# Mutating an antibody Fv against a Bacteroidota acylphosphatase

Target, an acylphosphatase from an unclassified Bacteroidota organism: MNSVSRVRIVITGNAQRVGFRHRAFQAAVALGITGKAMYVDQSLVIEAEGNDSDLGMFISWCHKGPAGSVIDNIEVVAIEKLHSKSFDIVSGVLAAKPLVTINV

Starting Fv: VH: QVQLLQSGAELVRPGSSVKISCKASGYTFTDYDMHWVKQRPGQGLEWIGQIRPANGNTHYNGNFRDKATLTADKSSSTAYMHLSSLTSEDSAVYFCAREDSSSFALDYWGQGTLVTVSA VL: DIQMTQSPASLSVSVGETVTITCRASENIYKLLIWYQQKQGKSPQLLVYAADNLADGVPSRFSGSGSGTQYSLKINSLQSEDFGSYYCQHLLTPPGTFGAGTKLEIK

Predicted starting complex, target first:
């Protein structure tokens, strides 16, 4: 069954100085992933939506990151689908808010 | 055409160390992560760790974090694994394997390097 | 760490039979499940990637399936060259753990 899922990926480490958002956009387009990427304080937050195997490949890509990245931790949590039509880059850096973890 | 050629068998004493090489040819070395895998005689495959040759970033299995050190030499297209403080539990065949960026799988494997730790 | 539970540990079967090997992940691996074949004394060889894609040169009698946490490798009409050991692995997130293996022996 090729179901569509959505995940939130929270990446900590040296993500902001190496163009991680834009490289994530390029990887998402190549894999057919929709959603968005944004910086929240010291973290890169990506919401990614797609079929299971494309999401798996995208998650695996995130662990590698672009050249120059230092990844301290990656957390992946299933979240509700939004039926996104594109992968968007949210400009700027957002202030952190308490995050709600959703178990699947 | 893709080839991973590993260094030859090692017979070593307990408490010593060994460095295994894995020379890559037939592809752009810095474009693919290199993985290392242990196999004890008659046993299954155990993941040791991986390295990104382009920048030297590594990930390790926790069981090997104090045992194995992975490095890569871009100029010679060679990956290395250093095993320290050897015991009989380290006697095994060690493989290097390339992770393909399209399939996200280990598509080419070295021939394996036998390490025998004996008193 | 994601644990991979592979079964059965061994099978004794005859040429021409159909076999199924299973692999269960401790959490969702988003179909990033790989199957390898290893003949005695040789390096592992890639059979299936992303759960259900055959690697180049792999005979069509092999097939992979599954999603979420449960995956299978099926070999239809077993041939003499198919005997050996089979391993699953995930590469979703480090460490990329292997299943314990399935030894396929001739009856």
């Amino acid at each position: 069954m090729n179901s569509v899922s959505r995940v939130r990926i929270v990446i900590t480490g040296n993500a902001q100085r190496v163009g991680f958002r834009h490289r994530a956009f390029q990887a998402a387009v190549a894999l057919g992933i929709t959603g968005k990427a944004m910086y929240v304080d010291q973290s890169l937050v990506i919401e990614a939506e797609g079929n299971d195997s494309d999401l798996g490949m995208f998650i695996s890509w995130c662990h590698k990151g672009p050249a120059g990245s230092v990844i301290d931790n990656i957390e992946v949590v299933a979240i509700e689908k939004l039926h996104s039509k594109s992968f968007d880059i949210v400009s700027g850096v957002l202030a952190a808010k308490p995050l709600v973890t959703i178990n699947v | 055409q893709v080839q991973l050629l590993q260094s030859g068998a090692e017979l070593v004493r307990p408490g010593s160390s060994v460095k295994i090489s894995c020379k890559a040819s037939g592809y752009t070395f810095t474009d693919y992560d290199m993985h290392w895998v242990k196999q004890r005689p008659g046993q299954g495959l155990e993941w040791i760790g991986q390295i990104r040759p382009a920048n030297g970033n590594t990930h390790y299995n926790g069981n090997f974090r104090d045992k194995a050190t992975l490095t890569a030499d871009k100029s010679s297209s060679t990956a290395y694994m250093h095993l320290s403080s050897l015991t009989s539990e380290d006697s095994a065949v060690y493989f290097c394997a390339r992770e393909d960026s399209s399939s996200f799988a280990l598509d080419y494997w070295g021939q394996g390097t036998l390490v025998t730790v004996s008193a | 760490d994601i644990q991979m539970t592979q079964s059965p540990a061994s099978l004794s079967v005859s040429v021409g039979e159909t076999v199924t090997i299973t692999c269960r992940a401790s959490e969702n691996i988003y179909k990033l499940l790989i199957w390898y074949q290893q003949k005695q004394g040789k390096s592992p060889q890639l059979l299936v990637y992303a759960a259900d894609n055959l690697a180049d040169g792999v005979p069509s009698r092999f097939s992979g399936s599954g999603s979420g946490t449960q995956y299978s490798l099926k070999i239809n009409s077993l041939q003499s060259e198919d005997f050996g050991s089979y391993y699953c692995q995930h590469l979703l997130t480090p460490p990329g753990t292997f299943g314990a293996g399935t030894k396929l022996e001739i009856k």

The site centred on a target helix running from about Asp52 to Lys64. In the starting complex, VL CDRs lay along its Gly56, Met57, Ile59, Ser60 and His63, while VH residues gathered around Lys64, where VH Glu99 made a salt bridge.

All structures and binding changes here were computed, and none was measured at the bench. Numbering is sequential along each chain, and binder residues are marked VH or VL.

## VL Y30T/L91A

Modelled with the target, the Y30T/L91A variant was seemingly a much weaker binder. VL Tyr30 in CDR-L1 had rested against target Val7 and Ile59, and the backbone of VL Leu91 in CDR-L3 had hydrogen-bonded to target Ser60. The variant had no reliable placement. Threonine probably could not cover the same hydrophobic patch, though the smaller Ala91 may also have left its loop less supported.

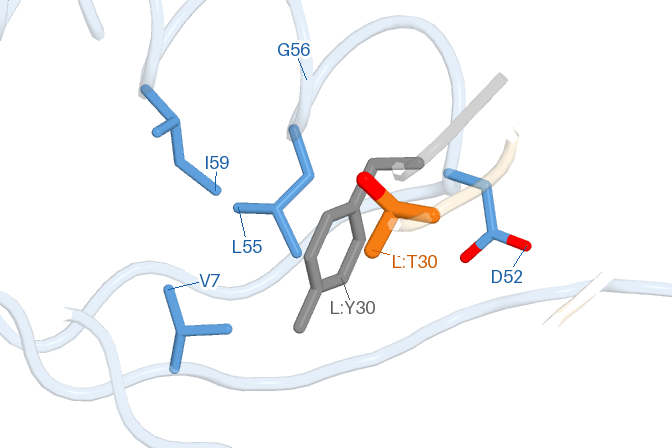
VL Y30T near target Val7, Leu55 and Ile59, with the old side chain gray, the new one orange and target residues blue. Dashes in these pictures mark polar contacts in a single prediction; the text goes by what most predictions agree on, which may be fewer bonds.

## VH F104N/VL L92F

Predicted binding strength for F104N/L92F was lower than for the running best. VH Phe104 in CDR-H3 had leaned on target Met57 and Ser60, and VL Leu92 on target Gly56 and Ile59. No dependable pose emerged. Asparagine gave up a broad nonpolar face, while phenylalanine may have crowded the helix, and either could have been responsible.

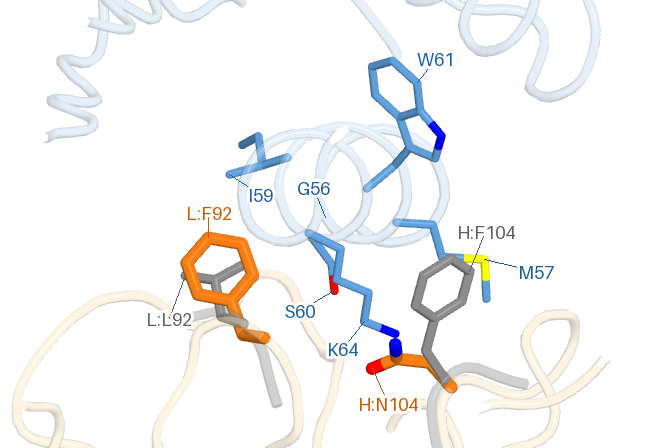
VH F104N and VL L92F with target Gly56, Met57, Ile59 and Ser60.

## VL L32Q

If I had to sum up the prediction for L32Q in a word, it'd be better. VL Leu32 had touched target Gly56 and Met57. Glutamine kept the Gly56 contact and added a hydrogen bond to target Ser60, whose hydroxyl a leucine side chain cannot engage that way.

The pose also shifted. In CDR-H2, VH Arg52, Asn55 and Asn57 gained hydrogen bonds to the target backbone at His63, Ser69 and Ile71, respectively. VH Arg52 lost its bond to target Gly65, and packing lapsed between VH Asp33 and target Lys64 and between VL Lys31 and target Asp52. The benefit likely reflected the new seating as well as the local bond. L32Q was carried forward as the running best.

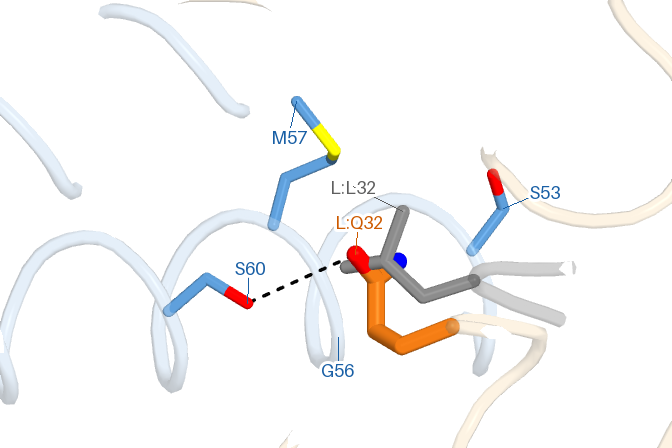
VL L32Q beside target Ser53, Gly56, Met57 and Ser60.

## VH N57F/S102K

With N57F/S102K, predicted binding deteriorated relative to the running best. VH Asn57 had touched target Val70 and hydrogen-bonded to the Ile71 backbone. Phenylalanine lay against both residues but lacked that bond, and VH His59 lost its own bond to Ile71. VH position 102 only grazed target Met57 as either serine or lysine. Despite some new VL contacts with target His63, I suspect the lost backbone bonds mattered most.

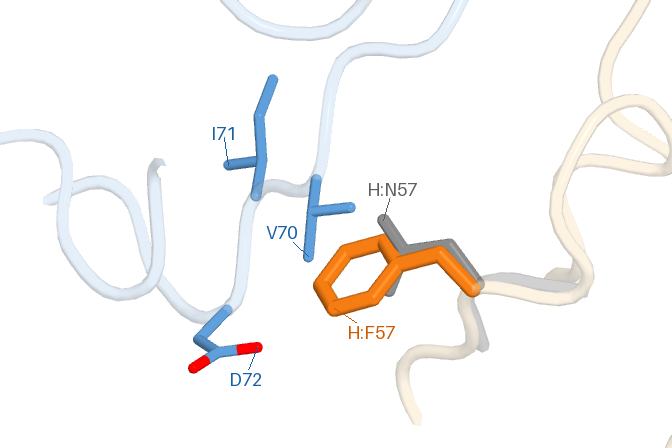
VH N57F next to target Val70, Ile71 and Asp72.

## VL Y30M/L92Y

In the models, Y30M/L92Y appeared to compromise binding severely. VL Tyr30 had by now been covering target Val7, Asp52, Leu55 and Ile59, with VL Leu92 also on Ile59. The variant could not be placed with confidence. Flexible methionine may have been a poor substitute for a flat ring, and tyrosine too bulky at 92.

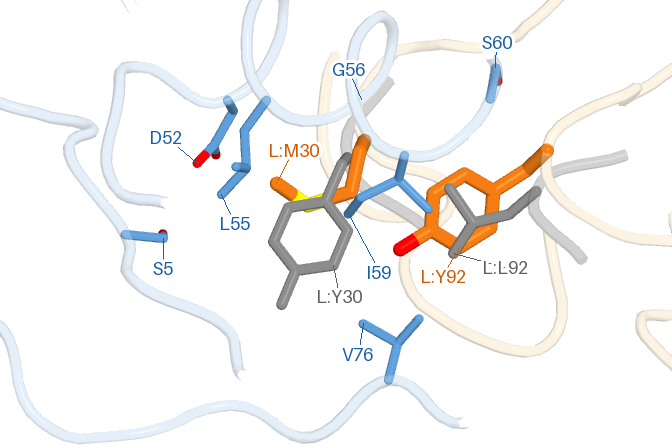
VL Y30M and L92Y with target Asp52, Leu55, Gly56 and Ile59.

## VH D33G/VL L92I

D33G/L92I was predicted to be a strongly affinity-reducing change. VH Asp33 in CDR-H1 had formed a salt bridge with target Lys64, and VL Leu92 had sat against target Ile59. The modelled complex was too uncertain to read. Glycine removed the charge, while isoleucine moved the branch point closer to the backbone, and their effects could not be separated.

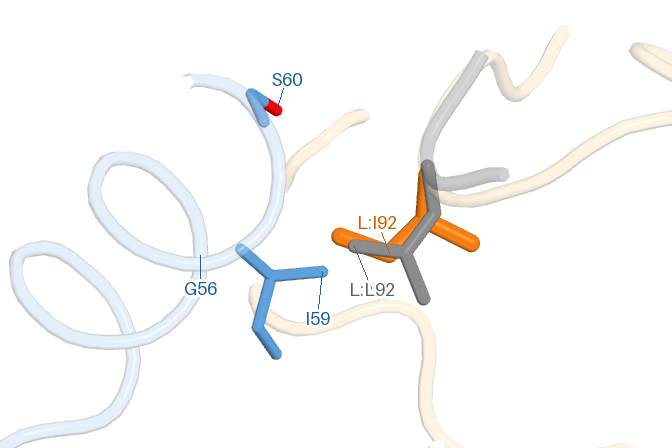
VL L92I alongside target Gly56, Ile59 and Ser60.

## VH D33G/F104R

In the modelled complex, D33G/F104R was seemingly no different as a binder, so the running best stayed. VH Gly33 had no stable contact in place of the salt bridge. VH Phe104 had covered target Met57, Ser60 and Lys64, whereas arginine lay on Ser60 and His63 and hydrogen-bonded to the latter. VH Arg52 let go of target Lys64, and VH His59 moved its backbone bond from target Ile71 to Asp72. The new bonds may have offset the losses, so VH Asp33 was dispensable in at least this setting.

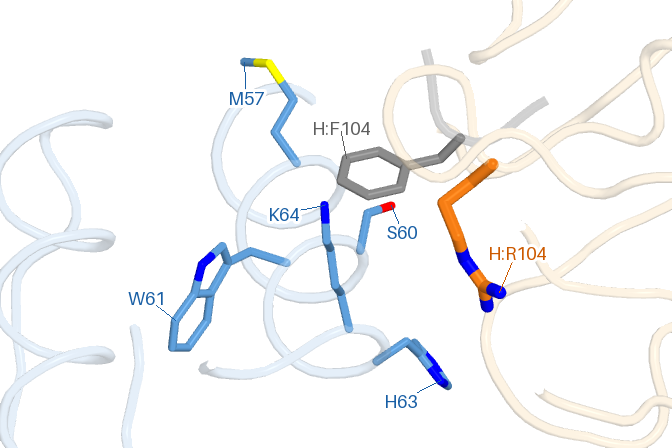
VH F104R among target Met57, Ser60, His63 and Lys64.

## VH D33G/VL Y30R

Computed binding strength for D33G/Y30R fell far below that of the running best, with no trustworthy pose. The variant removed the VH Asp33 bridge to target Lys64 and put a charge where VL Tyr30 had covered target Val7, Leu55 and Ile59. Since D33G had been tolerated once, I leaned toward blaming arginine on that greasy patch, even with target Asp52 nearby.

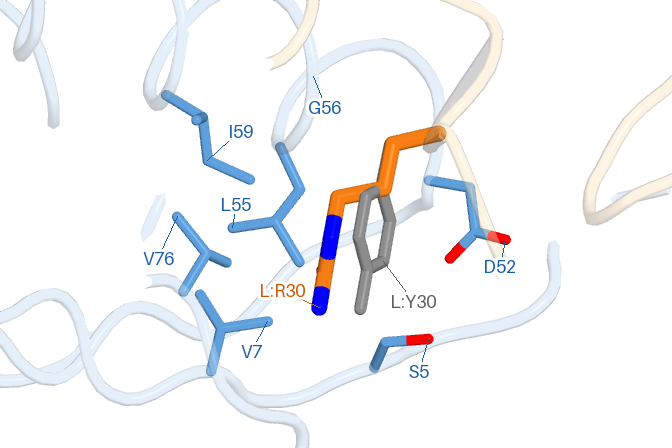
VL Y30R near target Val7, Asp52, Leu55 and Ile59, with the variant overlaid on the earlier design's pose.

## VH N57D/H59L

The short verdict on N57D/H59L was a much worse prediction. VH Asn57 and His59 had both hydrogen-bonded to the target Ile71 backbone. Afterward, VH Asp57 only brushed target Pro66, Ala67 and Gly68, and VH Leu59 barely reached target His63. The bonds from VL Gln32 to target Ser60 and from VH Arg52 to target His63 disappeared too. Neither new side chain normally donates a hydrogen bond, which may explain why CDR-H2 lost its hold.

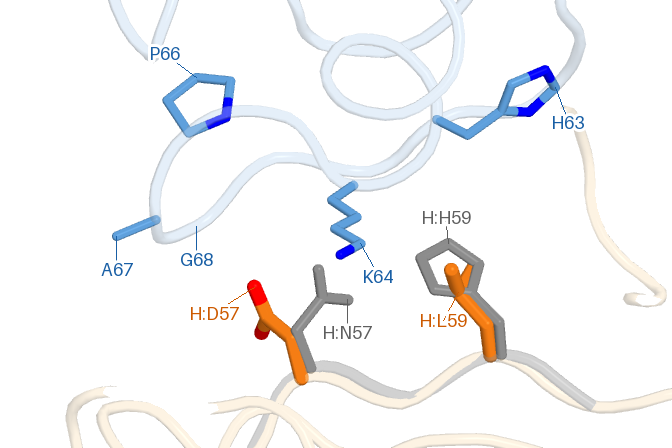
VH N57D/H59L near target His63, Pro66, Ala67 and Gly68, with the old binder overlaid on the new pose.

## VL Q32P

For Q32P, expected binding dropped sharply against the running best. VL Gln32 had contacted target Gly56 and hydrogen-bonded to Ser60, while the proline variant found no convincing pose. Leucine had managed without that bond, so proline probably did additional harm by distorting CDR-L1.

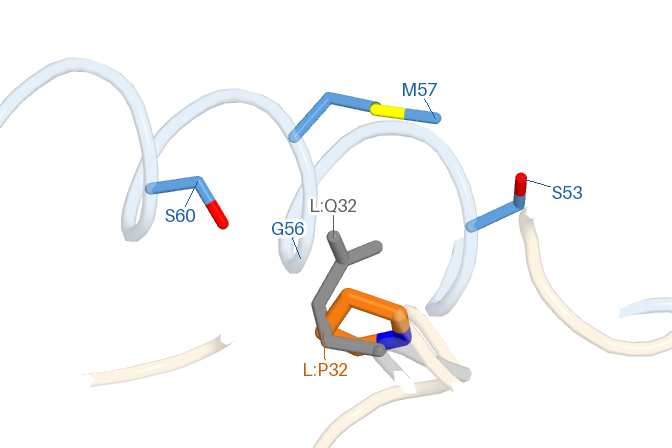
VL Q32P with target Ser53, Gly56, Met57 and Ser60.

## VH N55E

According to the calculations, N55E appeared neutral, and it was not kept. VH Asn55 had hydrogen-bonded to the target Ser69 backbone, whereas glutamate touched Gly68 and bonded to its backbone instead. VH Arg52 traded its bond to target His63 for one to Pro66, among other small rearrangements. One loop contact seemed to stand in for another.

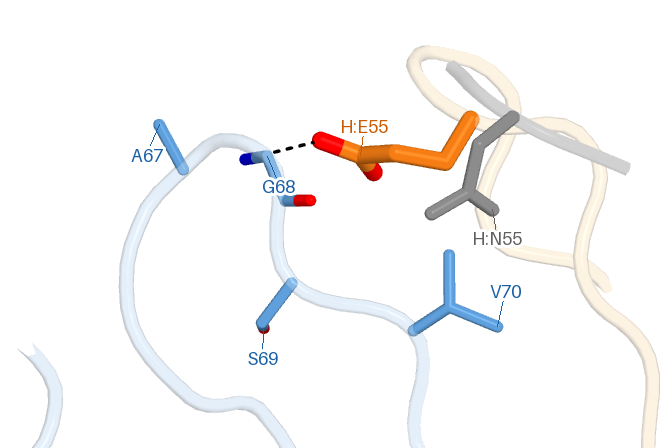
VH N55E beside target Ala67, Gly68, Ser69 and Val70.

## VL Y30G

On its own, Y30G brought a large predicted loss of affinity. Glycine removed the entire ring that had lain on target Val7, Asp52, Leu55 and Ile59, and no credible pose remained. This isolated VL Tyr30 as important, probably for its packing, although glycine may also have loosened the loop.

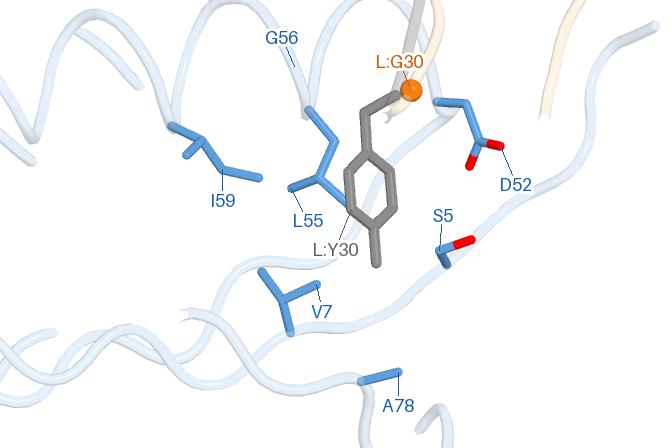
VL Y30G near target Val7, Asp52, Leu55 and Ile59, with the variant superposed on the earlier design's pose.

## VH S103T/F104Y

The S103T/F104Y variant came out of the modelling as a seemingly stronger binder. VH position 103 had no lasting target contact as serine or threonine, and VH Tyr104 covered target Met57, Ser60 and Lys64 just as phenylalanine had. The contacts therefore did not explain the gain. A hydroxyl might have suited this partly polar surface, or threonine might have steadied CDR-H3. Both mutations joined VL L32Q in the new running best.

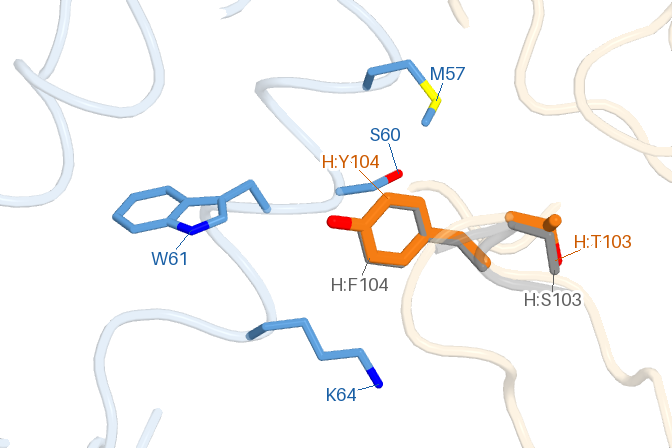
VH S103T/F104Y with target Met57, Ser60, Trp61 and Lys64.

## VL Y30F/K31S

Binding strength for Y30F/K31S was predicted to be below that of the running best. VL Phe30 kept tyrosine's contacts with target Val7, Leu55 and Ile59 and added Asp52. VL Ser31 touched target Ser53, as lysine had. The pair removed a hydroxyl and a positive charge near an acidic target residue, but no lost contact accounted for the decline.

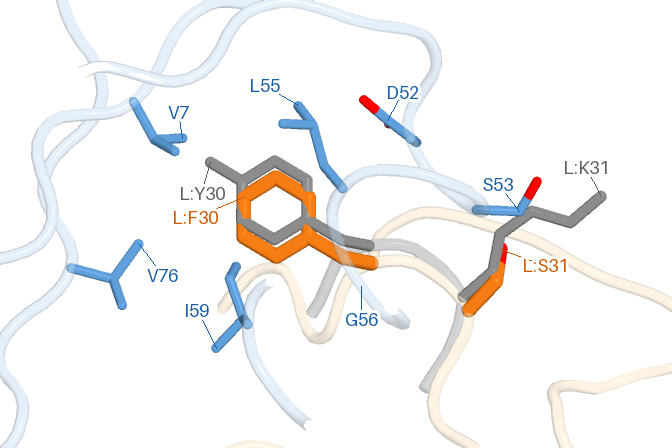
VL Y30F/K31S near target Val7, Asp52, Ser53, Leu55 and Ile59.

## VH R52N/N55Q

In a word, the forecast for R52N/N55Q was worse. VH Arg52 had hydrogen-bonded to the target backbone at His63, Lys64 and Ser69, despite sitting close to the like charge of Lys64. The shorter asparagine held no steady contact. VH Gln55 touched target Gly68 without the former bond to Ser69, and VH Asn57 and His59 both lost their bonds to target Ile71. Arginine's reach was probably worth the repulsion, though N55Q may have contributed to the loss.

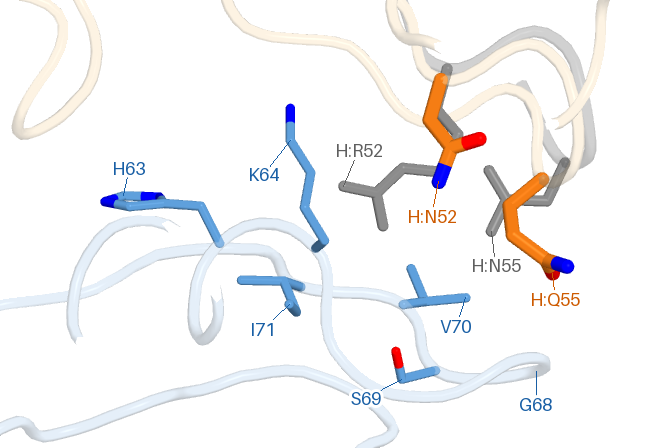
VH R52N/N55Q with target His63, Lys64, Gly68, Ser69 and Ile71.

## VL Y30F

Relative to the running best, modelled binding deteriorated with Y30F alone. VL Phe30 again covered target Val7, Leu55 and Ile59 and picked up Asp52, while VH Asn57 lost contact with target Val70. Removing the hydroxyl was thus enough for a decline, without K31S. It had shown no hydrogen bond to the target, so its role remained unclear.

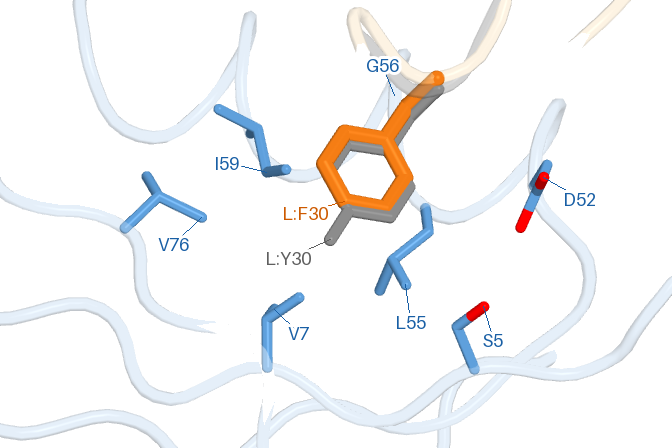
VL Y30F beside target Val7, Asp52, Leu55 and Ile59.

## The overall best and what the target wants

The overall best carried VL L32Q and VH S103T/F104Y: VH: QVQLLQSGAELVRPGSSVKISCKASGYTFTDYDMHWVKQRPGQGLEWIGQIRPANGNTHYNGNFRDKATLTADKSSSTAYMHLSSLTSEDSAVYFCAREDSSTYALDYWGQGTLVTVSA VL: DIQMTQSPASLSVSVGETVTITCRASENIYKQLIWYQQKQGKSPQLLVYAADNLADGVPSRFSGSGSGTQYSLKINSLQSEDFGSYYCQHLLTPPGTFGAGTKLEIK

It was predicted to bind far better than the starting Fv, with moderate confidence in the modelled interface.

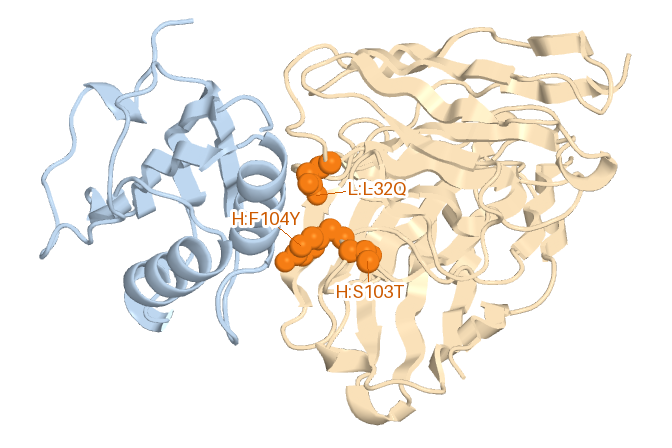
The whole final complex, with the target pale blue, the binder pale orange and side chains that differ from the start as orange spheres.

Along the helix, the predictions favored tyrosine at VL 30 over target Val7, Leu55 and Ile59, and glutamine at VL 32 to hydrogen-bond with target Ser60. They favored tyrosine at VH 104 across target Met57, Ser60 and Lys64, tested only together with VH Thr103. Target Lys64 was met by the acidic VH Asp33 and Glu99, although Asp33 could go when VH 104 was arginine and Glu99 was never varied.

Beyond the helix, they favored polar side chains able to bond to the target backbone from His63 to Ile71: VH Arg52, Asn57 and His59, with either asparagine or glutamate at VH 55.

The predictions argued against replacing VL Tyr30, even with phenylalanine, against proline at VL 32, and against shortening VH Arg52 or putting hydrophobic residues at VH 57 or 59. Every variant that changed VL Leu92 also fared worse. The evidence at VH 52, 57 and 59 and VL 92 came only from paired mutations, so I would hold those conclusions more loosely.